Designing a minibinder for ribosome-binding factor A

The target is bacterial ribosome-binding factor A: MGQVMGVSAKRHQRVADAIQEALAEILRRVKDPRVGMAAVTGVELSPDLRHARVRISVIGDEAERQRTMEGLEHARGFIRSELGRAVRLRHVPELDFRLDDSAAYSVRIAQILREIRPSDDVSAPGPDRAEASREEDAH

The starting binder is: SPPIDIAELFSEEDLRELAEEVLRNGNDSLVDRYIREIEELINPDDPDYERYMRMLAEYRRRIEELLARRRQ

Predicted structure:
């Protein structure tokens, strides 16, 4: 990733950063009991500023992570309404919450490598879990 | 928390960088595009709308002055 961005890209990133700050504050006010220890770790805005992908990190096990994402989805209308008040832009983006478990994934791989000798088990750590999650959602 | 002030989305550093980008590319239309992109962020019903539009006009004027000086 280059360290030099054009002026328009810098402005776009500043808007995304402002939205991330606003969402972090709004998240603290969400009262849904399913929402656990969660943090906004990133916001990616579409070029037209109409959509925002919001990365969420959750402290806890898989059940706690799933429950938190369900609670955030249930509160999405409230969160977007509060965002509109905070960022008074021409367009308030639609919000797409995504679980950010890349750090947890990396920690899990490091744990496996430490606990099991380096011979066999690193080659396929991720795909089966992602597909299992999707299969559970289909049910 | 207080609403985002659109003025915080552009700065003195941006003004210099835009001028340098225009000189490097030889394309003065970059100024128009940049100003329009900021204008498109501003809600016309914002209580600060007239303030933001005056600030954009001043920002454009200052960019054009910088370009004129750098072309001396």
């Amino acid at each position: 990733m280059g360290q030099v961005m054009g002026v328009s890209a810098k402005r776009h990133q500043r808007v995304a950063d402002a939205i991330q700050e606003a969402l972090a504050e709004i998240l603290r006010r969400v009262k849904d009991p399913r929402v656990g220890m969660a943090a906004v770790t990133g916001v990616e805005l579409s070029p037209d500023l109409r959509h925002a992908r919001v990365r969420i990190s959750v402290i806890g096990d898989e059940a706690e992570r799933q429950r938190t994402m369900e609670g955030l989805e249930h509160a999405r209308g409230f969160i977007r309404s509060e965002l509109g008040r905070a960022v008074r832009l021409r367009h308030v983006p639609e919000l797409d919450f995504r679980l950010d478990d890349s750090a947890a994934y990396s920690v899990r791989i490091a744990q496996i490598l430490r606990e099991i000798r380096p011979s066999d088990d690193v080659s396929a750590p991720g795909p089966d879990r992602a597909e299992a999650s999707r299969e559970e959602d289909a049910h | 928390s207080p609403p985002i002030d659109i003025a915080e989305l552009f700065s003195e550093e941006d003004l210099r960088e835009l001028a340098e980008e225009v000189l490097r590319n030889g394309n003065d239309s970059l100024v128009d595009r940049y100003i329009r992109e900021i204008e498109e962020l501003i809600n016309p019903d914002d209580p600060d709308y007239e303030r933001y539009m005056r600030m954009l006009a001043e920002y454009r004027r200052r960019i054009e002055e910088l370009l004129a000086r750098r072309r001396q």

Every structure and every effect on binding described here is computed rather than measured.

1. What happens if we change the binder's glutamate 37 to glutamine, leucine 41 to tryptophan and tyrosine 52 to methionine? Predicted affinity falls sharply, so the starting design remains the baseline. In the third helix, Glu37 pairs with target Arg11, and Leu41 nestles against target Arg11, Val15 and Leu49; Tyr52, in the fourth, only grazes target Arg88. The variant has no reliable binding mode, so lost charge and excess bulk are only suspects.

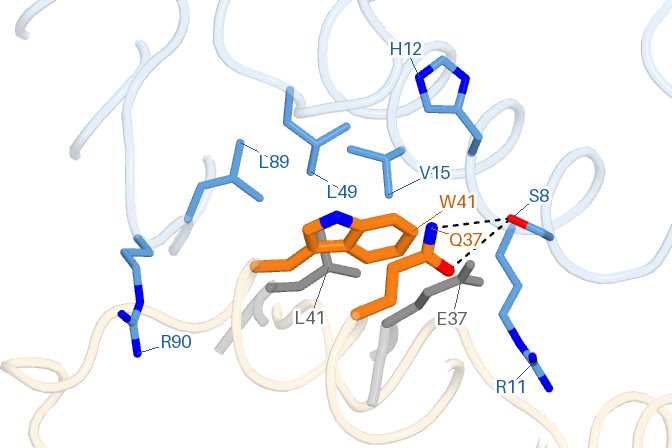
Leucine 41 to tryptophan and glutamate 37 to glutamine near target Ser8, Arg11, Val15 and Leu49, with old side chains gray, new ones orange and target residues blue. Throughout, dashed lines are the polar contacts of just the one model drawn; the text counts only contacts that most of the models share.

2. What about leucine 41 to tryptophan with asparagine 43 to phenylalanine and aspartate 46 to glutamine? Again the predicted loss is large, and the model cannot settle on a complex. In the baseline's loop after the third helix, Asn43 rests against target Arg90 and Asp46 forms a salt bridge with target Arg88, which neutral glutamine cannot do. Tryptophan is common to both steps, but is never tested alone.

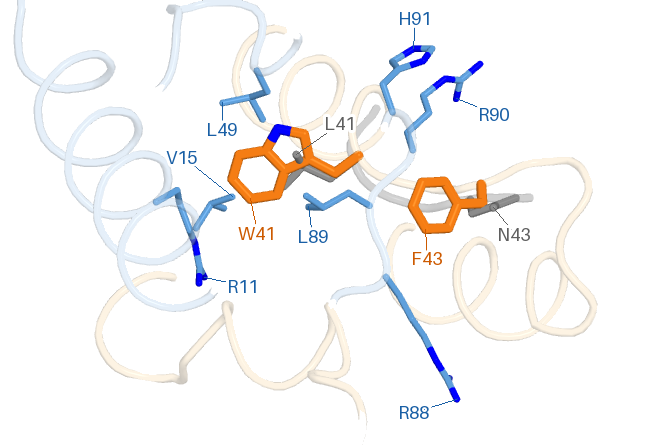
Leucine 41 to tryptophan and asparagine 43 to phenylalanine near target Val15, Leu49 and Arg90.

3. Suppose we change glutamate 21 to serine and aspartate 46 to tryptophan? The calculation strongly disfavors the pair and leaves the binder's placement uncertain. Glu21, in the second helix, only brushes target Gly6 and Val7, so removing Asp46's charge beside target Arg88 seems the likelier cause.

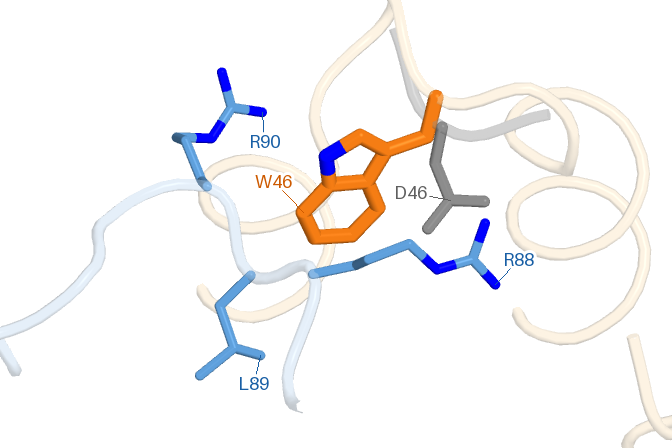
Aspartate 46 to tryptophan, overlaid on the baseline pose near target Arg88.

4. How do isoleucine 4 to proline and tyrosine 34 to phenylalanine fare? They bring a large predicted loss, with no dependable complex. Ile4, in the opening loop, lies against target Ala18 and Val87 and makes a backbone hydrogen bond with target Ala86. Proline restricts the backbone and lacks an amide hydrogen, which may matter here. Tyr34, against target Val7, also loses its hydroxyl.

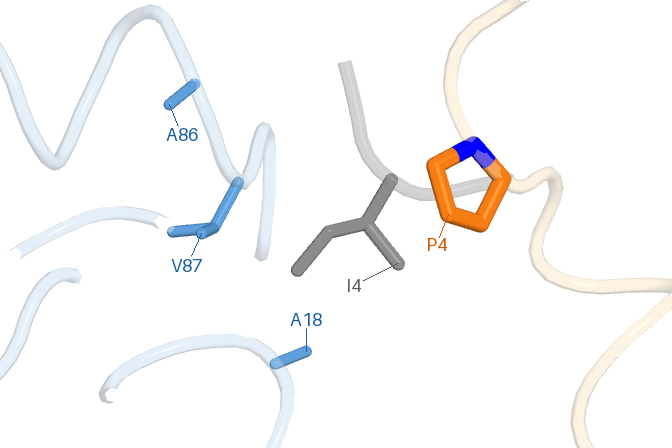
Isoleucine 4 to proline, overlaid on the baseline pose near target Ala18, Ala86 and Val87.

5. And isoleucine 4 to phenylalanine, aspartate 14 to glutamate and isoleucine 42 to leucine? Predicted affinity falls. Each new residue keeps its predecessor's contacts, including the salt bridge from position 14, in the second helix, to target Arg14. Nearby, Pro3 leaves target Arg88, and a backbone hydrogen bond to target Arg14 passes from Leu9 to Glu8. These shifts do not clearly explain the loss.

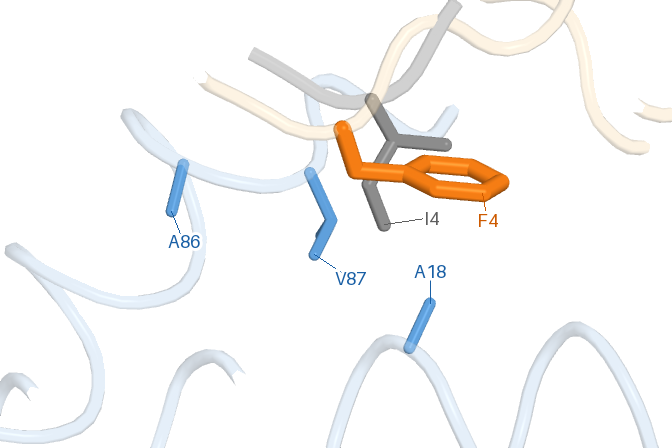
Isoleucine 4 to phenylalanine beside target Ala18, Ala86 and Val87.

6. What follows from glutamate 17 to phenylalanine and proline 47 to glycine? The result is a steep predicted loss. Glu17, in the second helix, gives up its salt bridge with target Lys10, and the ring lies against target Gln3 and Val7 instead. Asp14 picks up that lysine, apparently without compensating. Glycine also drops Pro47's faint contact with target Arg88 and may loosen the loop.

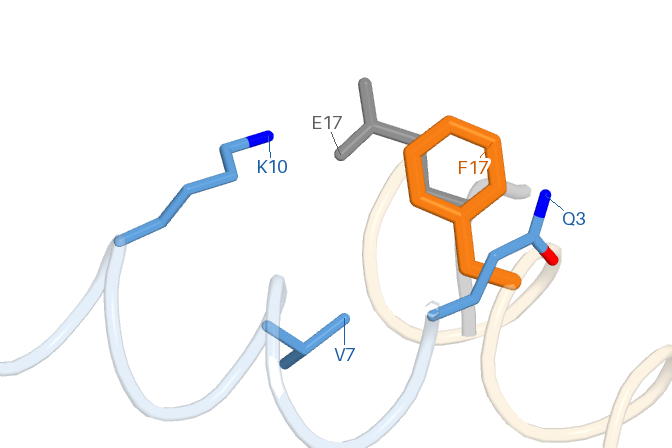
Glutamate 17 to phenylalanine among target Gln3, Val7 and Lys10.

7. What if we change serine 1 to proline, proline 3 to tyrosine and isoleucine 4 to leucine? This is a predicted gain, and all three mutations enter the baseline. Position 1 makes no lasting contact. Where Pro3 touched target Arg88, Tyr3 spreads across target Glu21, Ala22 and Ala86. Leu4 loses the backbone bond to target Ala86 but adds Val15 to its partners Ala18 and Val87. Covering more of this largely nonpolar patch plausibly helps.

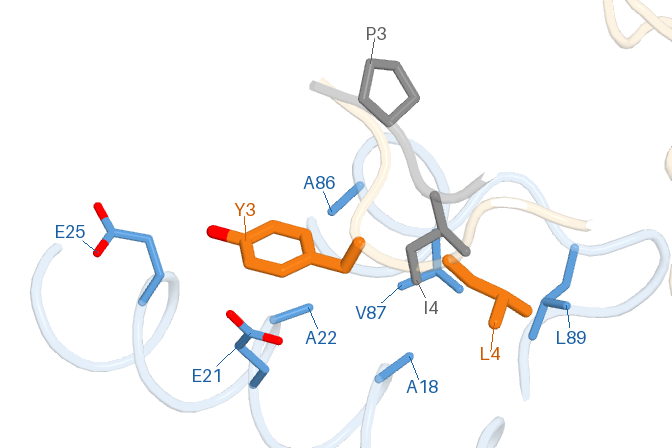
Proline 3 to tyrosine and isoleucine 4 to leucine near target Ala18, Glu21, Ala22, Ala86 and Val87, with the old binder overlaid on the new pose.

8. Now what of tyrosine 3 to lysine, leucine 4 to alanine and leucine 41 to methionine? The calculation disfavors them. Lys3 and Ala4 merely skim the surface their predecessors covered. Met41 keeps its backbone bond with target Arg90 but loses target Val15 and Leu89. Thinner nonpolar contact at both sites probably costs the design.

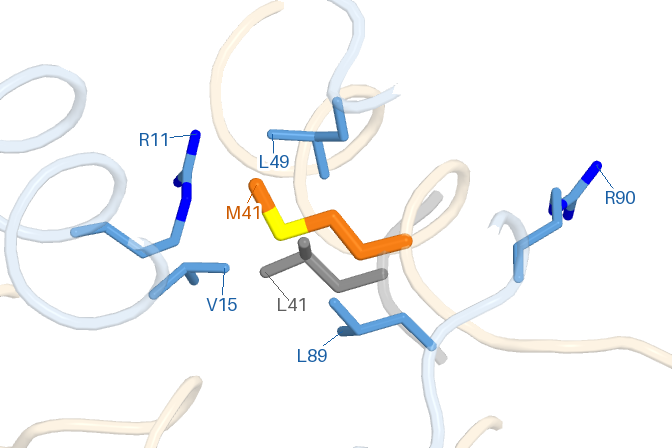
Leucine 41 to methionine among target Arg11, Val15, Leu49, Leu89 and Arg90.

9. Where do aspartate 14 to threonine and isoleucine 38 to valine take us? Predicted affinity rises, and both are carried forward. Thr14 surrenders salt bridges to target Lys10 and Arg14, and Val38, in the third helix, has only a light touch on target Arg11. However, target Arg14 now gains a salt bridge from Glu8, a backbone hydrogen bond from Tyr3 and contact with Leu4. That rearrangement may outweigh the direct losses.

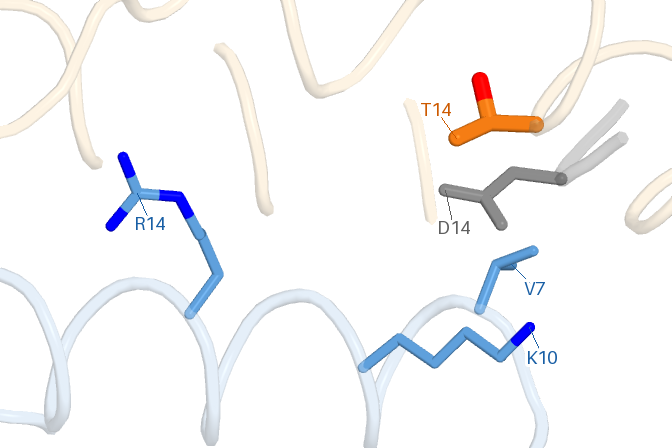
Aspartate 14 to threonine near target Val7, Lys10 and Arg14.

10. What comes of tyrosine 3 to histidine, leucine 9 to alanine and glutamate 17 to leucine? Predicted binding drops heavily, and no convincing arrangement emerges. Histidine offers less surface than tyrosine, alanine shortens a first-helix side chain lying against target Arg11, and leucine cannot pair with target Lys10. Any of these could contribute.

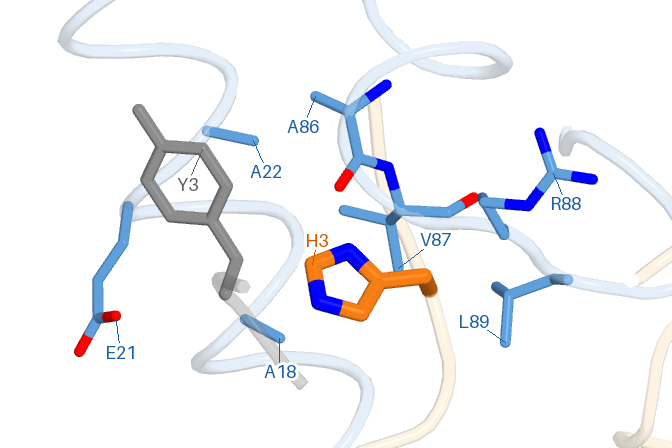
Tyrosine 3 to histidine, overlaid on the baseline pose near target Ala18, Glu21, Ala22 and Ala86.

11. How about tyrosine 3 to arginine, glutamate 21 to tryptophan and aspartate 46 to glutamine? These are strongly disfavored by the calculation, which cannot place the binder reliably. Besides Tyr3's ring, they remove the side chains that hydrogen-bond to the backbone of target Val7 and pair with target Arg88. Added positive charge may also suit this arginine-rich surface poorly.

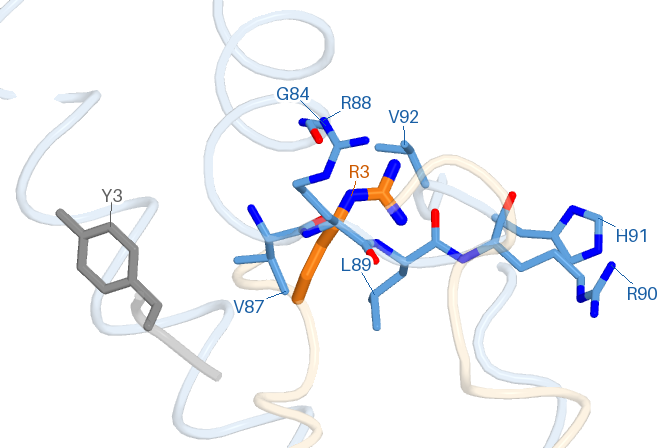
Tyrosine 3 to arginine, overlaid on the baseline pose with target Val87, Arg88, Leu89 and Arg90 drawn.

12. What do phenylalanine 10 to leucine, glutamate 39 to arginine and glutamate 40 to aspartate do? They give a predicted gain and join the baseline. Position 10, in the first helix, has no persistent target contact. Positions 39 and 40, late in the third, keep their backbone hydrogen bonds to target Arg90, although Asp40 lacks Glu40's salt bridge to it. Glu37 trades its salt bridge with target Arg11 for a backbone hydrogen bond. The contacts leave this gain unexplained.

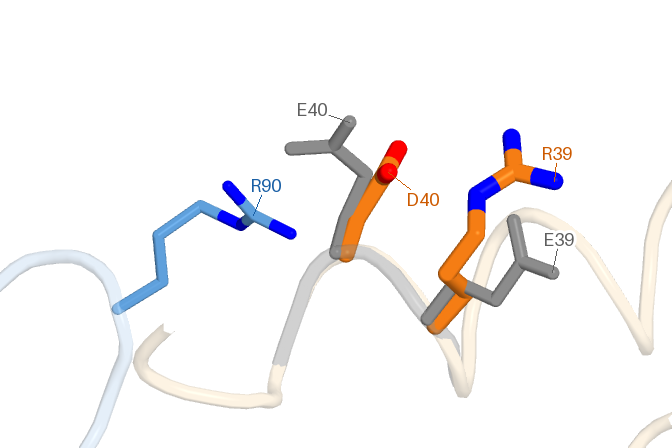
Glutamate 40 to aspartate and glutamate 39 to arginine beside target Arg90.

13. Suppose we try leucine 4 to phenylalanine, leucine 10 to phenylalanine and serine 29 to glutamate? Predicted affinity falls. Phe4 reaches target Val15, Ala18 and Leu89 but leaves Val87, while positions 10 and 29 make no steady contact. More neighbors need not mean a better fit, though undoing the mutation at position 10 could also matter.

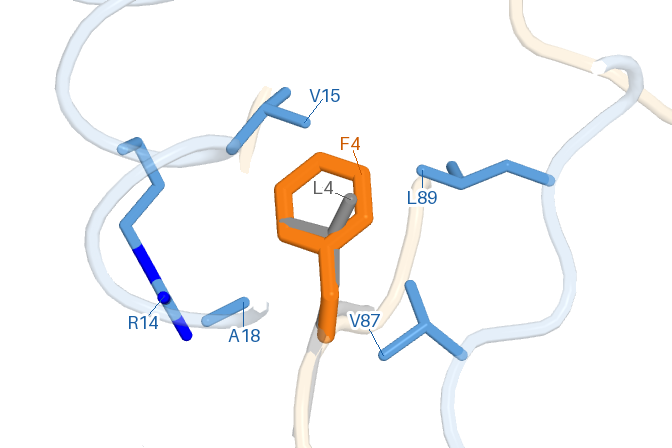
Leucine 4 to phenylalanine among target Arg14, Val15, Ala18, Val87 and Leu89.

14. What about threonine 14 to valine, tyrosine 52 to glutamate and leucine 56 to lysine? The predicted loss is large, and the docking becomes uncertain. Thr14 only grazes target Val7, and the other two lie off the interface in the fourth helix. Contacts explain little here, but charges replacing hydrophobic residues might unsettle the binder's own fold.

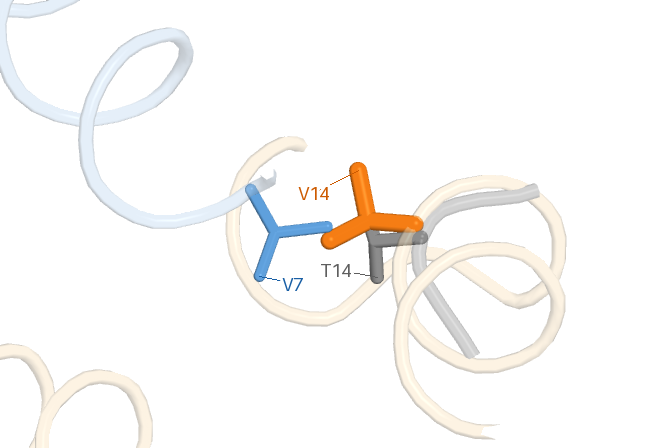
Threonine 14 to valine, overlaid on the baseline pose near target Val7.

15. And threonine 14 to tyrosine, aspartate 40 to glutamine and leucine 41 to valine? The calculation weighs heavily against them and yields no trustworthy complex. Asp40 holds target Arg90 through a backbone bond that glutamine could in principle keep. Valine may be too short to reach target Val15 and Leu49, and tyrosine may crowd position 14.

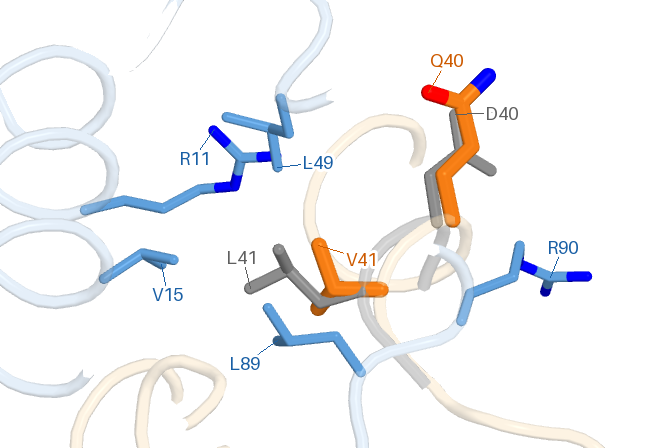
Leucine 41 to valine and aspartate 40 to glutamine, overlaid on the baseline pose near target Val15, Leu49 and Arg90.

16. How do glutamate 8 to tyrosine, arginine 33 to threonine and valine 38 to aspartate fare? Predicted affinity falls a long way. Tyr8, in the first helix, still touches target Arg14 but cannot form the salt bridge, and Tyr3 and Leu4 lose hold of that arginine. Thr33 drops a slight contact with target Ser8. Asp38 gains a salt bridge to target Arg11, apparently too little to offset the disruption.

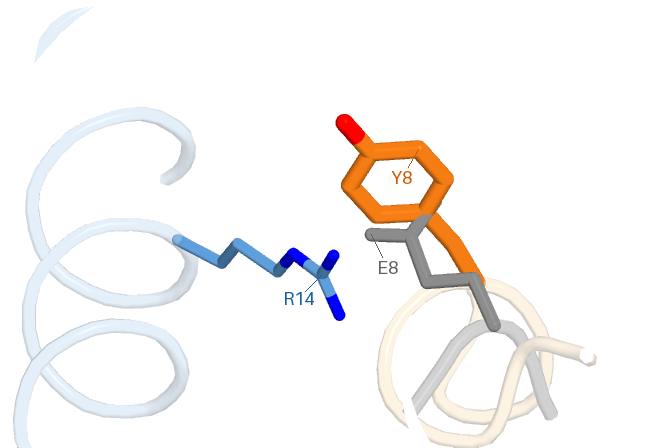
Glutamate 8 to tyrosine beside target Arg14.

17. What happens with leucine 9 to tyrosine, tyrosine 34 to phenylalanine and leucine 41 to phenylalanine? They produce a large predicted loss, with no well-defined binding mode. All three baseline residues lie against target Arg11, so larger rings at positions 9 and 41 may crowd it. The missing hydroxyl at position 34 could also count.

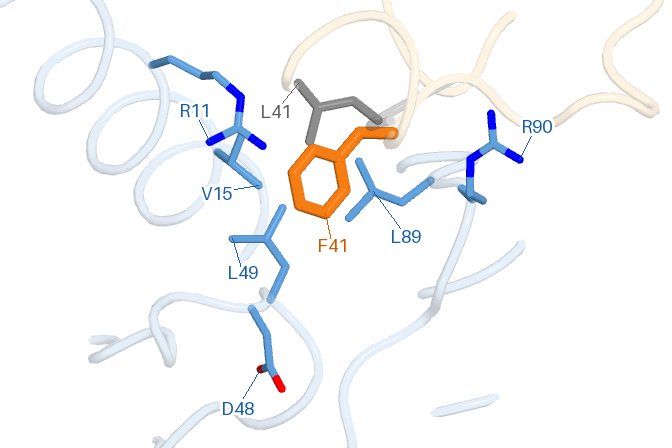
Leucine 41 to phenylalanine, overlaid on the baseline pose near target Arg11, Val15 and Leu49.

The best design is the one from step 12, which includes the mutations from steps 7 and 9. It has a confidently modelled interface and is predicted to bind far better than the start.

Its sequence is: PPYLDIAELLSEETLRELAEEVLRNGNDSLVDRYIREVRDLINPDDPDYERYMRMLAEYRRRIEELLARRRQ

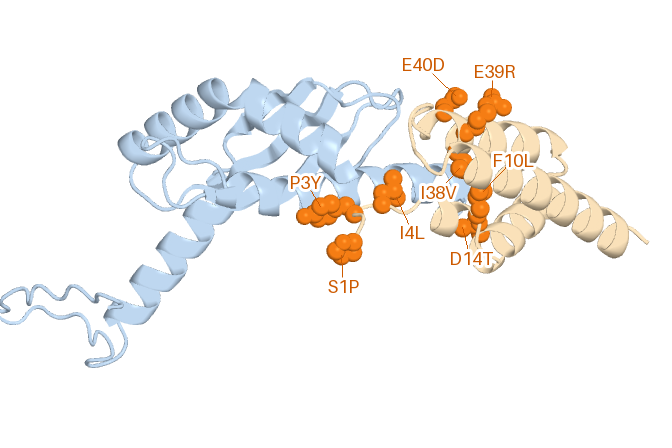
The final complex, with the target pale blue, the binder pale orange and side chains that differ from the start as orange spheres.

What, then, does this target want? The predictions favor nonpolar contact framed by polar bonds to its arginines and lysine. On the binder, that means tyrosine at position 3 over target Ala18, Glu21, Ala22 and Ala86, leucine at 4 against target Arg14 and Val87, and leucine at 41 against target Arg11, Val15 and Leu49. Leu9, Leu18, Tyr34 and Glu37 cover the target helix from Val7 to Arg14. Glu8 and Glu17 pair with target Arg14 and Lys10, Glu21 bonds to the backbone of target Val7, and residues 39 to 42 hold target Arg90 through backbone hydrogen bonds. The small Thr14 and Val38 are favored together, so not every possible salt bridge is needed.

The calculations disfavor every variant that replaces Tyr3 or Leu41, puts phenylalanine, proline or alanine at position 4, or removes the charge at 8, 17 or 46. Because mutations always come in groups, these preferences are inferences rather than isolated effects.